Reviewing a helical minibinder against a DUF2190 domain-containing protein

The target is a DUF2190 domain-containing protein, a member of a family named for its unknown function; the chain used here may be one domain of it.

Target sequence: MSYESTQAVTLIAGEDLRGDVYELLQFENDGGVAKVIKVTAVTDTAIGILAEEPDAAATTDGQAVSVVMLGSGGRAMVKAGATITAGQLVVADATAGRVAGVADIAALVADSMAIGVALESAVDGDIFEVLLQPISSATET

The site is a patch of strands and the loops beside them. Its middle is greasy, with target residues Leu89, Val117, Leu119 and Leu131. Charge sits around this, with Arg75 and Glu129 on strands and Asp104 and Glu120 in loops. Ala86, Gly87 and Ala103 offer little side chain, but their exposed backbone can take hydrogen bonds.

The binder is an 81-residue helical minibinder that meets this patch with its second and third helices.

Starting design: DTFAEKMEDILERFFRLIEAREMSEEKFVAFMVEVHAVHGEHEKRYGADPEVERIYEEVAKIIVREFRAYEERMAELRLLQ

Here is the predicted structure of the unmutated complex.
């Protein structure tokens, strides 16, 4: 049997996300409505990846968008912002919405977390596959 | 244990799960995290060493490649049922 677990959920965009498919998203820190916007800093808390190009008629915010949640597991496609070697831990890159690779869990930026492990090598601008699993350098007690 | 011996131990445990058909995505990630952590600790303690870097990169590539091959084999087996 082939079963495709749905990892994507419908969320509301807080900005124009056209052209940003496969980029990292965060919750907007603004207002009482949970909307998603592109990650813009390595310290932003990524929550998902834009799964589909938004409707071309959408303009700025309020549109429904399809988001692969980072905590759902499985595999997702994401856009590289740097050279990544298969097996590296995948983190937010300084280039908005893109990801970079790190080789060492101790190199994770404070208060940040890897979204998963690269399943293939990639260069800046590539869309590549990541196995989603949150990874942190938290010390156990 | 030397760095090479630690990597050999990781590979042995990884392939044991492959052979037993007990590998999973969660276990694969755990092995990758262990490879990175062992390398990071070694580099912190002893500094960078080109031979260690070569072994580390090779082991990481092997684990990813073999996990992907395993997943393909398991998917094929499910289709035959």
């Amino acid at each position: 049997m082939s079963y495709e677990s749905t990892q994507a959920v419908t969320l509301i965009a807080g900005e124009d996300l056209r052209g940003d498919v496969y980029e990292l998203l965060q919750f907007e820190n603004d207002g009482g409505v949970a909307k998603v916007i592109k990650v813009t800093a390595v310290t932003d808390t990524a929550i998902g990846i834009l799964a589909e190009e938004p409707d071309a008629a959408a303009t700025t915010d309020g549109q429904a968008v399809s988001v692969v949640m980072l905590g759902s597991g499985g595999r997702a496609m994401v856009k590289a912002g740097a050279t990544i070697t298969a097996g590296q831990l995948v983190v937010a890159d300084a280039t908005a919405g893109r990801v970079a690779g790190v080789a060492d869990i101790a190199a994770l930026v404070a208060d940040s977390m890897a979204i998963g492990v690269a399943l293939e090598s990639a260069v800046d601008g590539d869309i590549f596959e990541v196995l989603l699993q949150p990874i942190s350098s938290a010390t156990e007690t | 244990d030397t760095f090479a011996e630690k990597m050999e131990d990781i590979l042995e445990r990884f392939f044991r799960l492959i052979e037993a058909r007990e590998m999973s995505e969660e276990k694969f990630v755990a092995f990758m995290v262990e490879v990175h952590a062992v390398h990071g600790e070694h580099e912190k303690r002893y500094g960078a060493d080109p031979e260690v870097e070569r072994i580390y990169e090779e082991v990481a590539k092997i684990i990813v490649r073999e996990f992907r091959a395993y997943e393909e084999r398991m998917a094929e087996l499910r289709l035959l049922q």

On helix 2 of the binder, Phe28 lay against target Val117, Leu119 and Leu131, with Val29, Met32 and Val33 extending the greasy contact. His36 hydrogen-bonded to the backbone of Gly87 and Ala103. On helix 3, Val64 sat on Ala86 and Leu119, Arg68 paired with Glu129, and Glu71 paired with Arg75. The structures are models, and every verdict on binding comes from a computed judgment of the interface, not from an experiment. Each candidate was compared with the best design so far, called the reference.

The first candidate carried two substitutions, Glu26Tyr + Arg68His. Glu26, on helix 2, only grazed target Gln133. Arg68, on helix 3, formed a salt bridge with Glu129 and hydrogen-bonded to the backbone of Leu119, despite having Arg75 nearby. The Glu26Tyr + Arg68His mutation was predicted to compromise affinity for the target severely, and the starting design stayed the reference. The model gave no reliable placement for the new side chains. Histidine is shorter than arginine and often uncharged, so a weakened link to Glu129 may have contributed, but the pair cannot be separated.

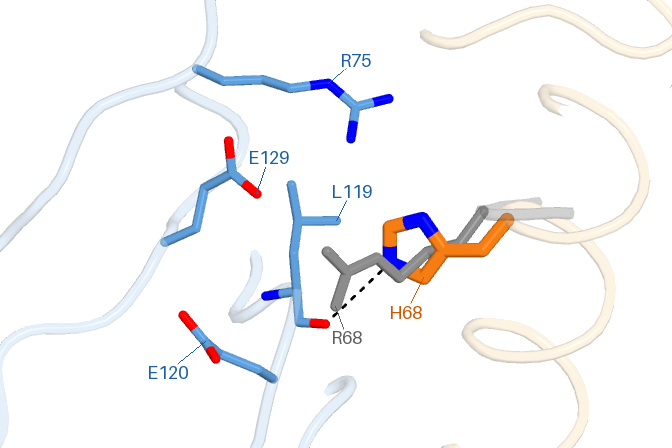
Arg68His on the binder, with the old side chain in gray, the new one in orange, and target residues Arg75, Leu119, Glu120 and Glu129 in blue. Throughout, dashed lines are the polar contacts of just the one model drawn; the text follows the consensus of the predictions, so the two can differ.

The next candidate combined Tyr56Gly + Val64Arg, both on helix 3. Tyr56 packed against target Ala103 and hydrogen-bonded to its backbone, while Val64 rested on Ala86 and Leu119. By prediction, the Tyr56Gly + Val64Arg variant should bind the target much less tightly than the running best, so the reference stood. No trustworthy new contacts were modelled. One likely reason is that a charged arginine suits the greasy surface of Leu119 poorly, though losing the tyrosine may have mattered as much.

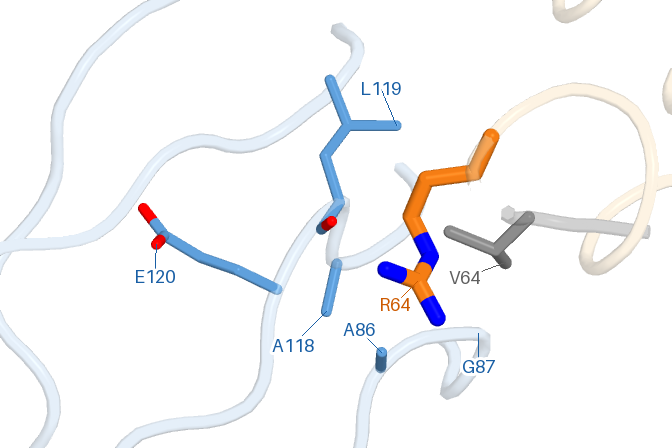
Val64Arg on the binder, beside target residues Ala86, Gly87, Ala118, Leu119 and Glu120.

Phe67Trp was then tested alone. Phe67, on helix 3, made only light contact with target Arg75 and Leu131. In the model, Phe67Trp seemed to diminish affinity, and it was not carried forward. The pose was too uncertain to show what the tryptophan touched. Its larger ring system may simply have been too big for the space.

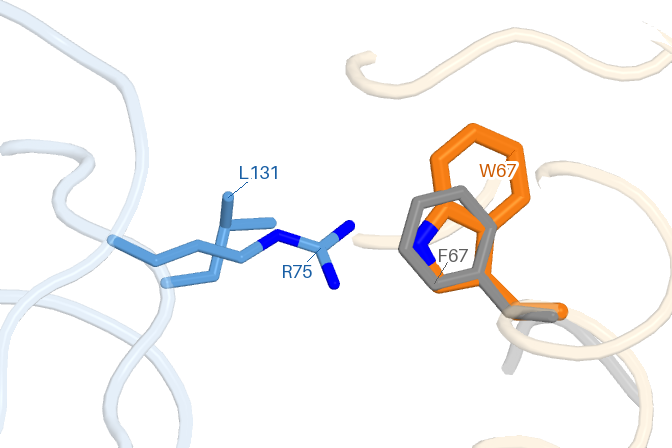
Phe67Trp on the binder, near target residues Arg75 and Leu131.

The following candidate joined Glu26Leu + Phe67Ile. In the reference, Glu26 brushed Gln133 and Phe67 lightly touched Arg75 and Leu131. Glu26Leu + Phe67Ile binding outlook: likely negative, and strongly so. The reference was kept. Again no dependable contacts were modelled for either new residue. Isoleucine lacks the aromatic ring of phenylalanine, and leucine cannot offer the polar Gln133 a hydrogen bond; either change could have contributed.

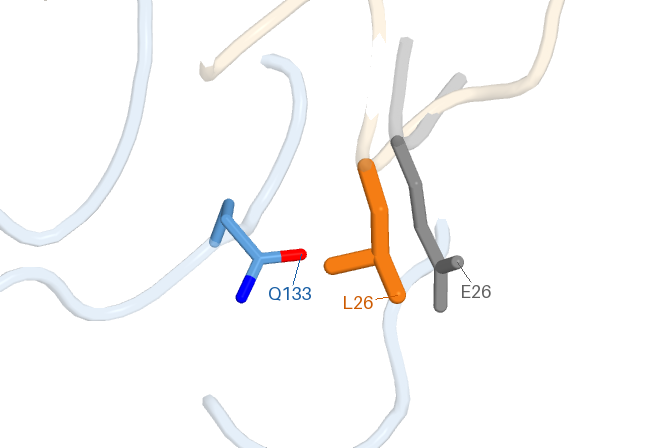
Glu26Leu on the binder, with target residue Gln133.

Ala60Ser came next, on its own. Ala60 lies on helix 3 and had no steady contact with the target. The Ala60Ser mutation was predicted to spare affinity for the target, leaving the reference as it was. Serine made no steady contact either, which fits a small residue replacing another small one.

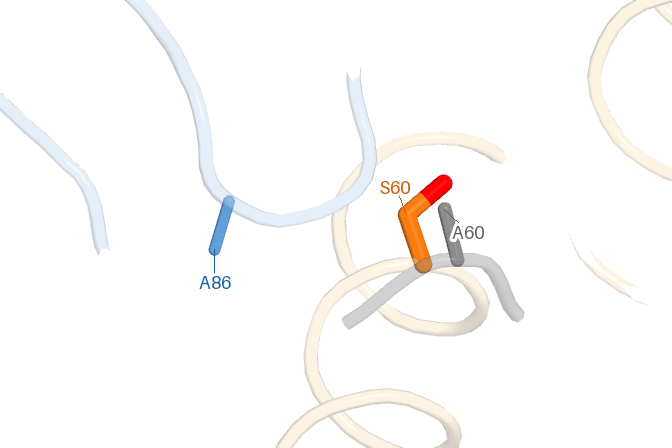
Ala60Ser on the binder, with target residue Ala86.

Val64Ala revisited, by itself, the position where valine covered target Ala86 and Leu119. The Val64Ala variant should, on the modelled evidence, bind the target far less tightly than the running best, and it was set aside. The new pose was not reliable. Alanine is still nonpolar but smaller, so the probable loss is greasy surface against Leu119 and Ala86. With no partner substitution, this result belongs to position 64 alone.

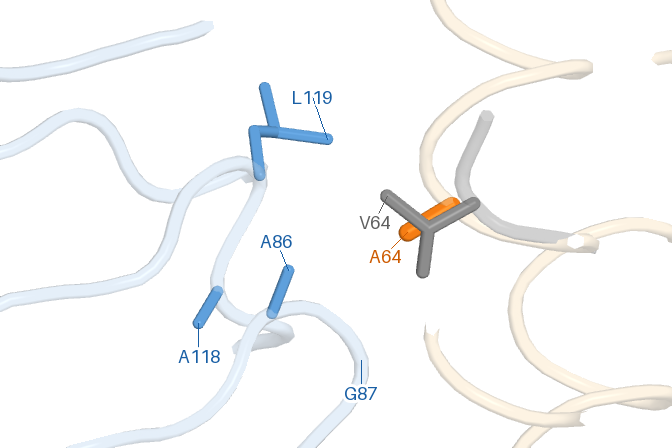
Val64Ala on the binder, facing target residues Ala86, Gly87, Ala118 and Leu119.

Phe28Arg + His36Asn altered two contact residues on helix 2. Phe28 covered Val117, Leu119 and Leu131; His36 packed on Leu89 and Ala103 and hydrogen-bonded to the backbone of Gly87 and Ala103. Phe28Arg + His36Asn seemed to leave predicted affinity intact, and the reference did not change. The binder, however, was modelled in a different pose. Arg28 formed salt bridges with Glu120 and Glu129, while Asn36 packed on Asp126 and hydrogen-bonded to the backbone of Ile127. Charge pairing may have made up for the lost greasy contact, but the shift prevents a position-by-position comparison.

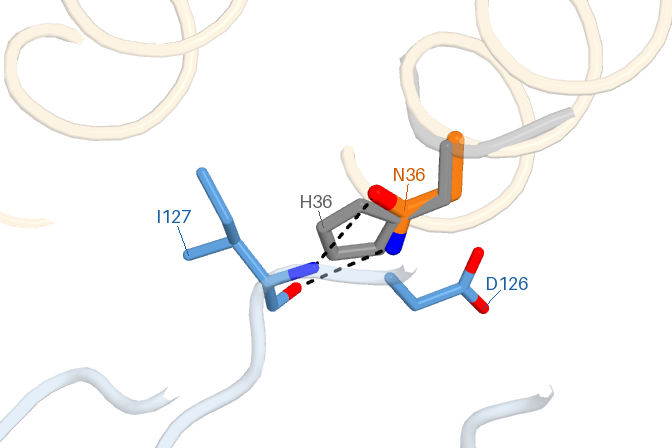
His36Asn on the binder, with the old binder laid onto the new pose and target residues Asp126 and Ile127 shown.

His36Asn returned with a different partner, as His36Asn + Ala60Ser, still measured against the starting design. His36 had its contacts with Gly87, Leu89 and Ala103, and Ala60 had none that were steady. His36Asn + Ala60Ser binding outlook: likely positive. This became the new reference. Asn36 kept the hydrogen bond to the backbone of Gly87 and its packing on Leu89, but lost Ala103. Ser60 grazed Ala86 and Gly87, and Glu25 gained a salt bridge with Arg75. That added charge pair may have helped. Because Ala60Ser alone had looked neutral, Asn36 is the likelier contributor, though this is not proof.

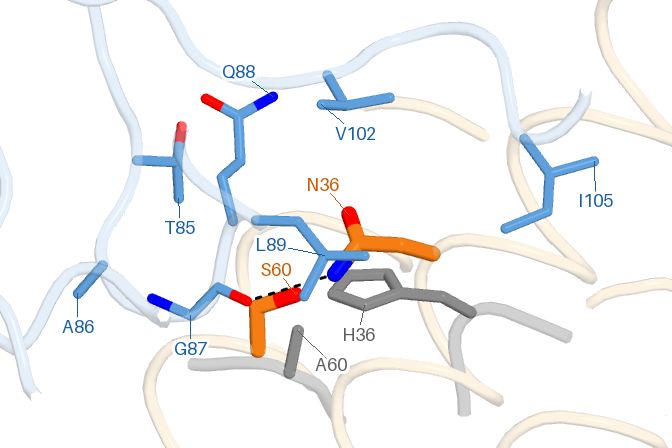
His36Asn and Ala60Ser on the binder, with target residues Thr85, Ala86, Gly87, Gln88, Leu89, Val102 and Ile105.

Phe28Val + Ser60Val was built on that reference. Phe28 packed on Val117, Leu119 and Leu131, and Ser60 lightly touched Ala86 and Gly87. The Phe28Val + Ser60Val mutation was predicted to compromise affinity for the target, so it was dropped. Val28 retained only Leu131. Val60 packed on Ala86, but Val64 lost that same residue, and the pose shifted enough to break the salt bridge between Glu25 and Arg75. The smaller side chain at 28 probably covered less of the greasy patch, although the two changes were not separated.

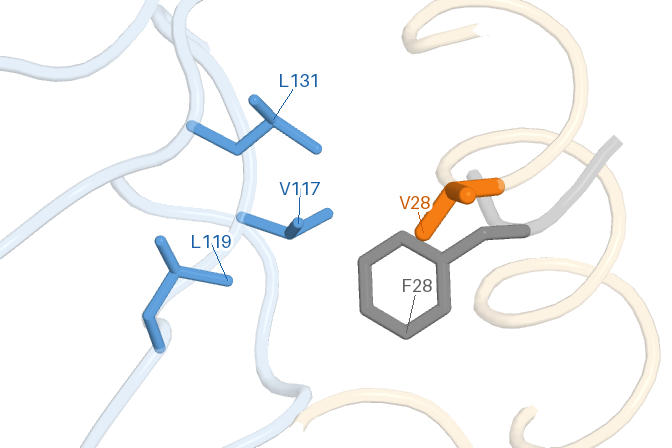
Phe28Val on the binder, against target residues Val117, Leu119 and Leu131.

His39Phe was a single substitution on helix 2, where His39 had no steady target contact. The His39Phe variant should, by prediction, bind the target more tightly than the running best, and it became the reference. Phe39 packed on target Ala103, and Asn36 regained contact with the same residue. A greasy aromatic ring covering the small alanine is a plausible explanation.

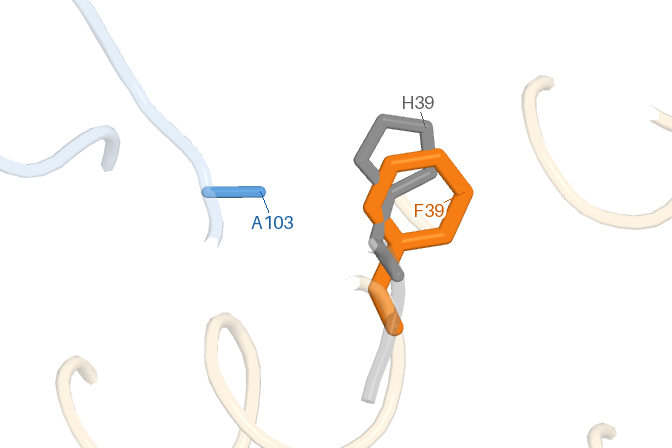
His39Phe on the binder, with target residue Ala103.

Gly40Phe + Glu57Asp followed. Gly40, on helix 2, lay lightly near Ala103 and Asp104; Glu57, on helix 3, packed on Thr85. Gly40Phe + Glu57Asp seemed to diminish modelled affinity sharply, and the reference held. Phe40 did pack on Val102, Ala103 and Asp104, but Phe39 lost Ala103 and the shorter Asp57 only grazed Thr85. The bulk at 40 may have displaced its neighbor, so the extra contacts brought no predicted gain.

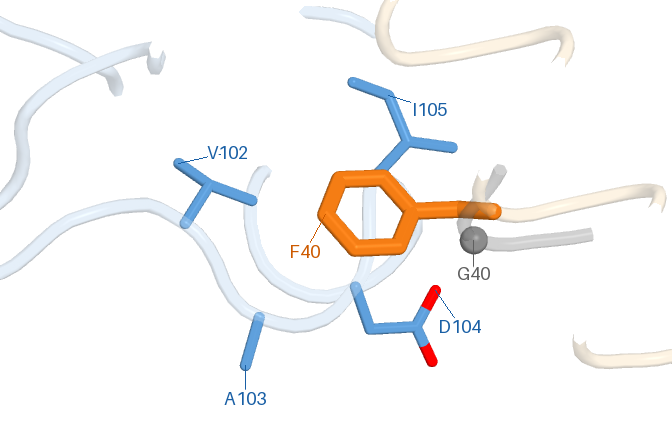
Gly40Phe on the binder, beside target residues Val102, Ala103, Asp104 and Ile105.

Glu57Gln + Glu71Tyr changed two acidic residues on helix 3. Glu57 packed on Thr85, and Glu71 formed a salt bridge with Arg75. Glu57Gln + Glu71Tyr binding outlook: likely negative, by a wide margin. Neither substitution was retained. Gln57 barely met Thr85, Tyr71 packed on Met1, and the salt bridge from Glu25 to Arg75 disappeared as well. Tyrosine carries no negative charge to pair with Arg75, which probably hurt, but the contribution of Gln57 remains unknown.

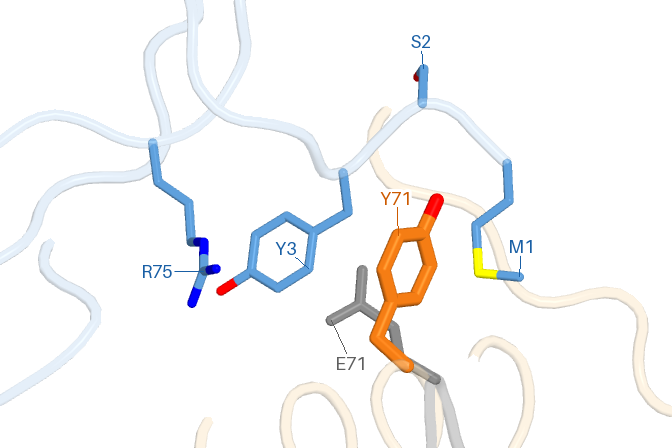
Glu71Tyr on the binder, with target residues Met1, Ser2, Tyr3 and Arg75.

Glu41Asp + Phe67Tyr made two modest changes. Glu41, on helix 2, had no steady target contact, and Phe67 lightly touched Arg75. The Glu41Asp + Phe67Tyr mutation was predicted to spare affinity for the target, and the reference remained in place. Asp41 sat near the like-charged Asp104, while Tyr67 kept the slight contact with Arg75. Tyrosine is close to phenylalanine in size and keeps the ring, which may explain why it was tolerated.

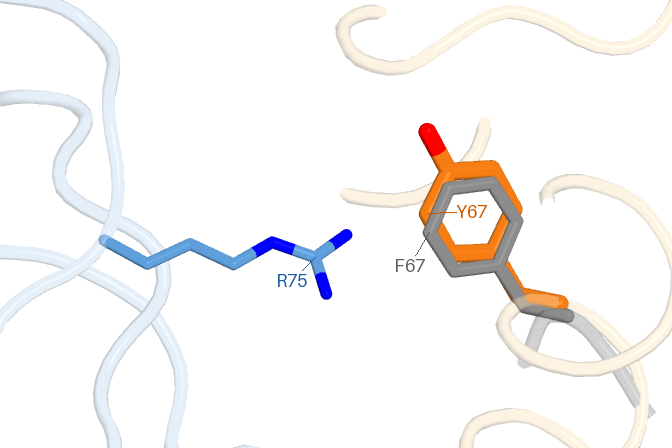
Phe67Tyr on the binder, near target residue Arg75.

Phe28Val + Asn36Leu changed two helix 2 contacts. Phe28 covered Val117, Leu119 and Leu131; Asn36 packed on Ala103 and hydrogen-bonded to the backbone of Gly87. The Phe28Val + Asn36Leu variant should, according to the model, bind the target less tightly than the running best, and the reference was unchanged. Val28 had no steady contact. Leu36 packed on Leu89, Val102, Ala103, Asp104 and Ile105, yet leucine cannot make the hydrogen bond to Gly87. That loss and the smaller residue at 28 are both possible causes.

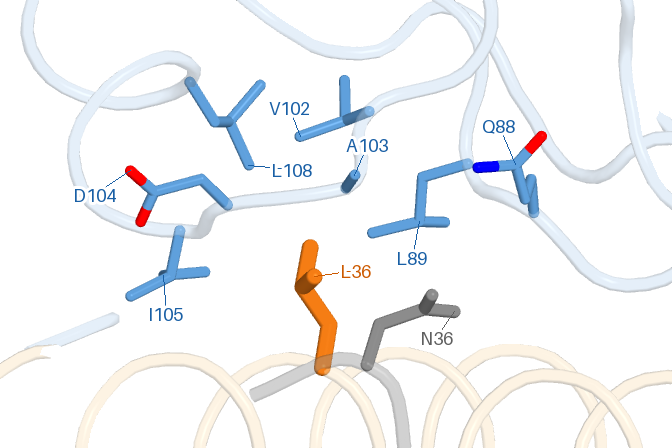
Asn36Leu on the binder, with target residues Gln88, Leu89, Val102, Ala103, Asp104, Ile105 and Leu108.

Gly40Ala + Glu57Lys returned to two earlier positions. Gly40 made slight contact with Ala103 and Asp104, and Glu57 packed on Thr85. Gly40Ala + Glu57Lys seemed to enhance predicted affinity, and both substitutions entered the reference. Ala40 packed on Ala103 and Asp104, Lys57 stayed on Thr85, and Tyr56 gained a hydrogen bond to Gln88. Alanine may add a little contact without the bulk of phenylalanine. The contacts at 57 do not show what lysine contributed.

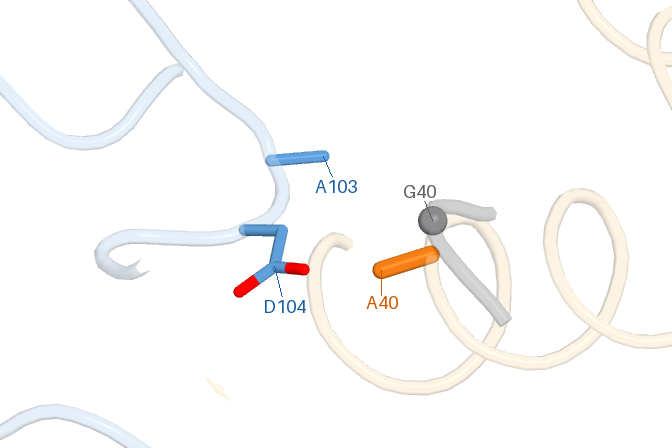
Gly40Ala on the binder, beside target residues Ala103 and Asp104.

Phe28Leu + Lys44Ala was tested against this improved design. Phe28 packed on Val117, Leu119 and Leu131, and Lys44, on helix 2, formed a salt bridge with Asp104. Phe28Leu + Lys44Ala binding outlook: likely neutral. The reference was kept. Leu28 only grazed Leu119 and Leu131, and Ala44 had no steady contact. The lost contacts do not explain why the prediction held level.

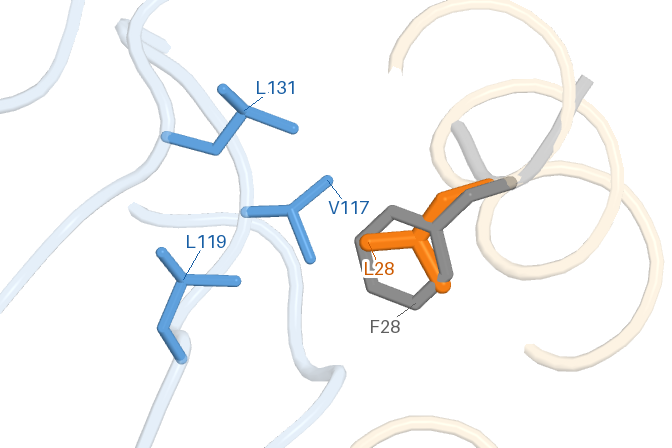
Phe28Leu on the binder, against target residues Val117, Leu119 and Leu131.

The overall best was therefore the design carrying His36Asn, Ala60Ser, His39Phe, Gly40Ala and Glu57Lys, predicted to bind much more strongly than the starting design.

Final design: DTFAEKMEDILERFFRLIEAREMSEEKFVAFMVEVNAVFAEHEKRYGADPEVERIYKEVSKIIVREFRAYEERMAELRLLQ

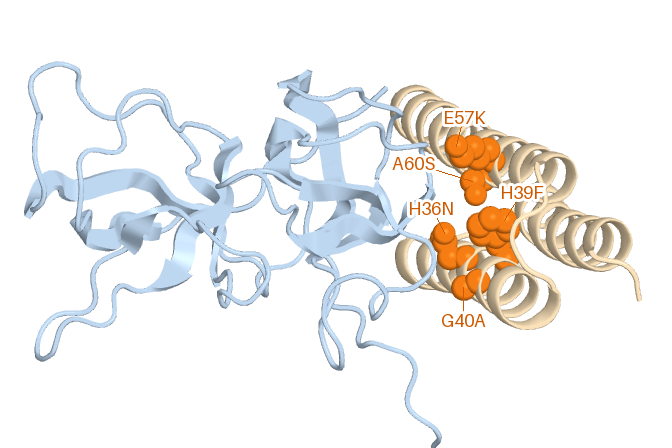
The whole final complex, with the target in pale blue, the binder in pale orange, and the side chains that differ from the start as orange spheres.

The predictions favor a binder that covers the target's greasy center and meets its edges with matched polar or charged groups. Val64 is the clearest requirement: cutting it to alanine was costly by itself, and arginine also fared badly in a pair. Phe39 is the clearest gain, adding nonpolar cover over Ala103. Phe28 covers Val117, Leu119 and Leu131; valine there appeared only in weaker pairs, but leucine and arginine appeared in neutral ones, so phenylalanine is favored, not proven essential.

At 36, a polar side chain able to reach the backbone of Gly87 looks preferable to leucine, with asparagine the best supported choice. Position 40 seems to want something small, since alanine came with a gain and phenylalanine with a large loss, both alongside changes at 57. Lysine is the favored residue at 57, for reasons the contacts leave open. At 60, serine is acceptable and valine doubtful. At 67, phenylalanine or perhaps tyrosine is safer than tryptophan.

For charge, keep Glu25 and Glu71 facing Arg75, and Arg68 facing Glu129, bearing in mind that no substitution isolated their value. Lys44 can pair with Asp104, but its loss was tolerated in a pair. What to avoid is trimming Val64, crowding position 40, or counting new contacts as a gain when they cost existing ones.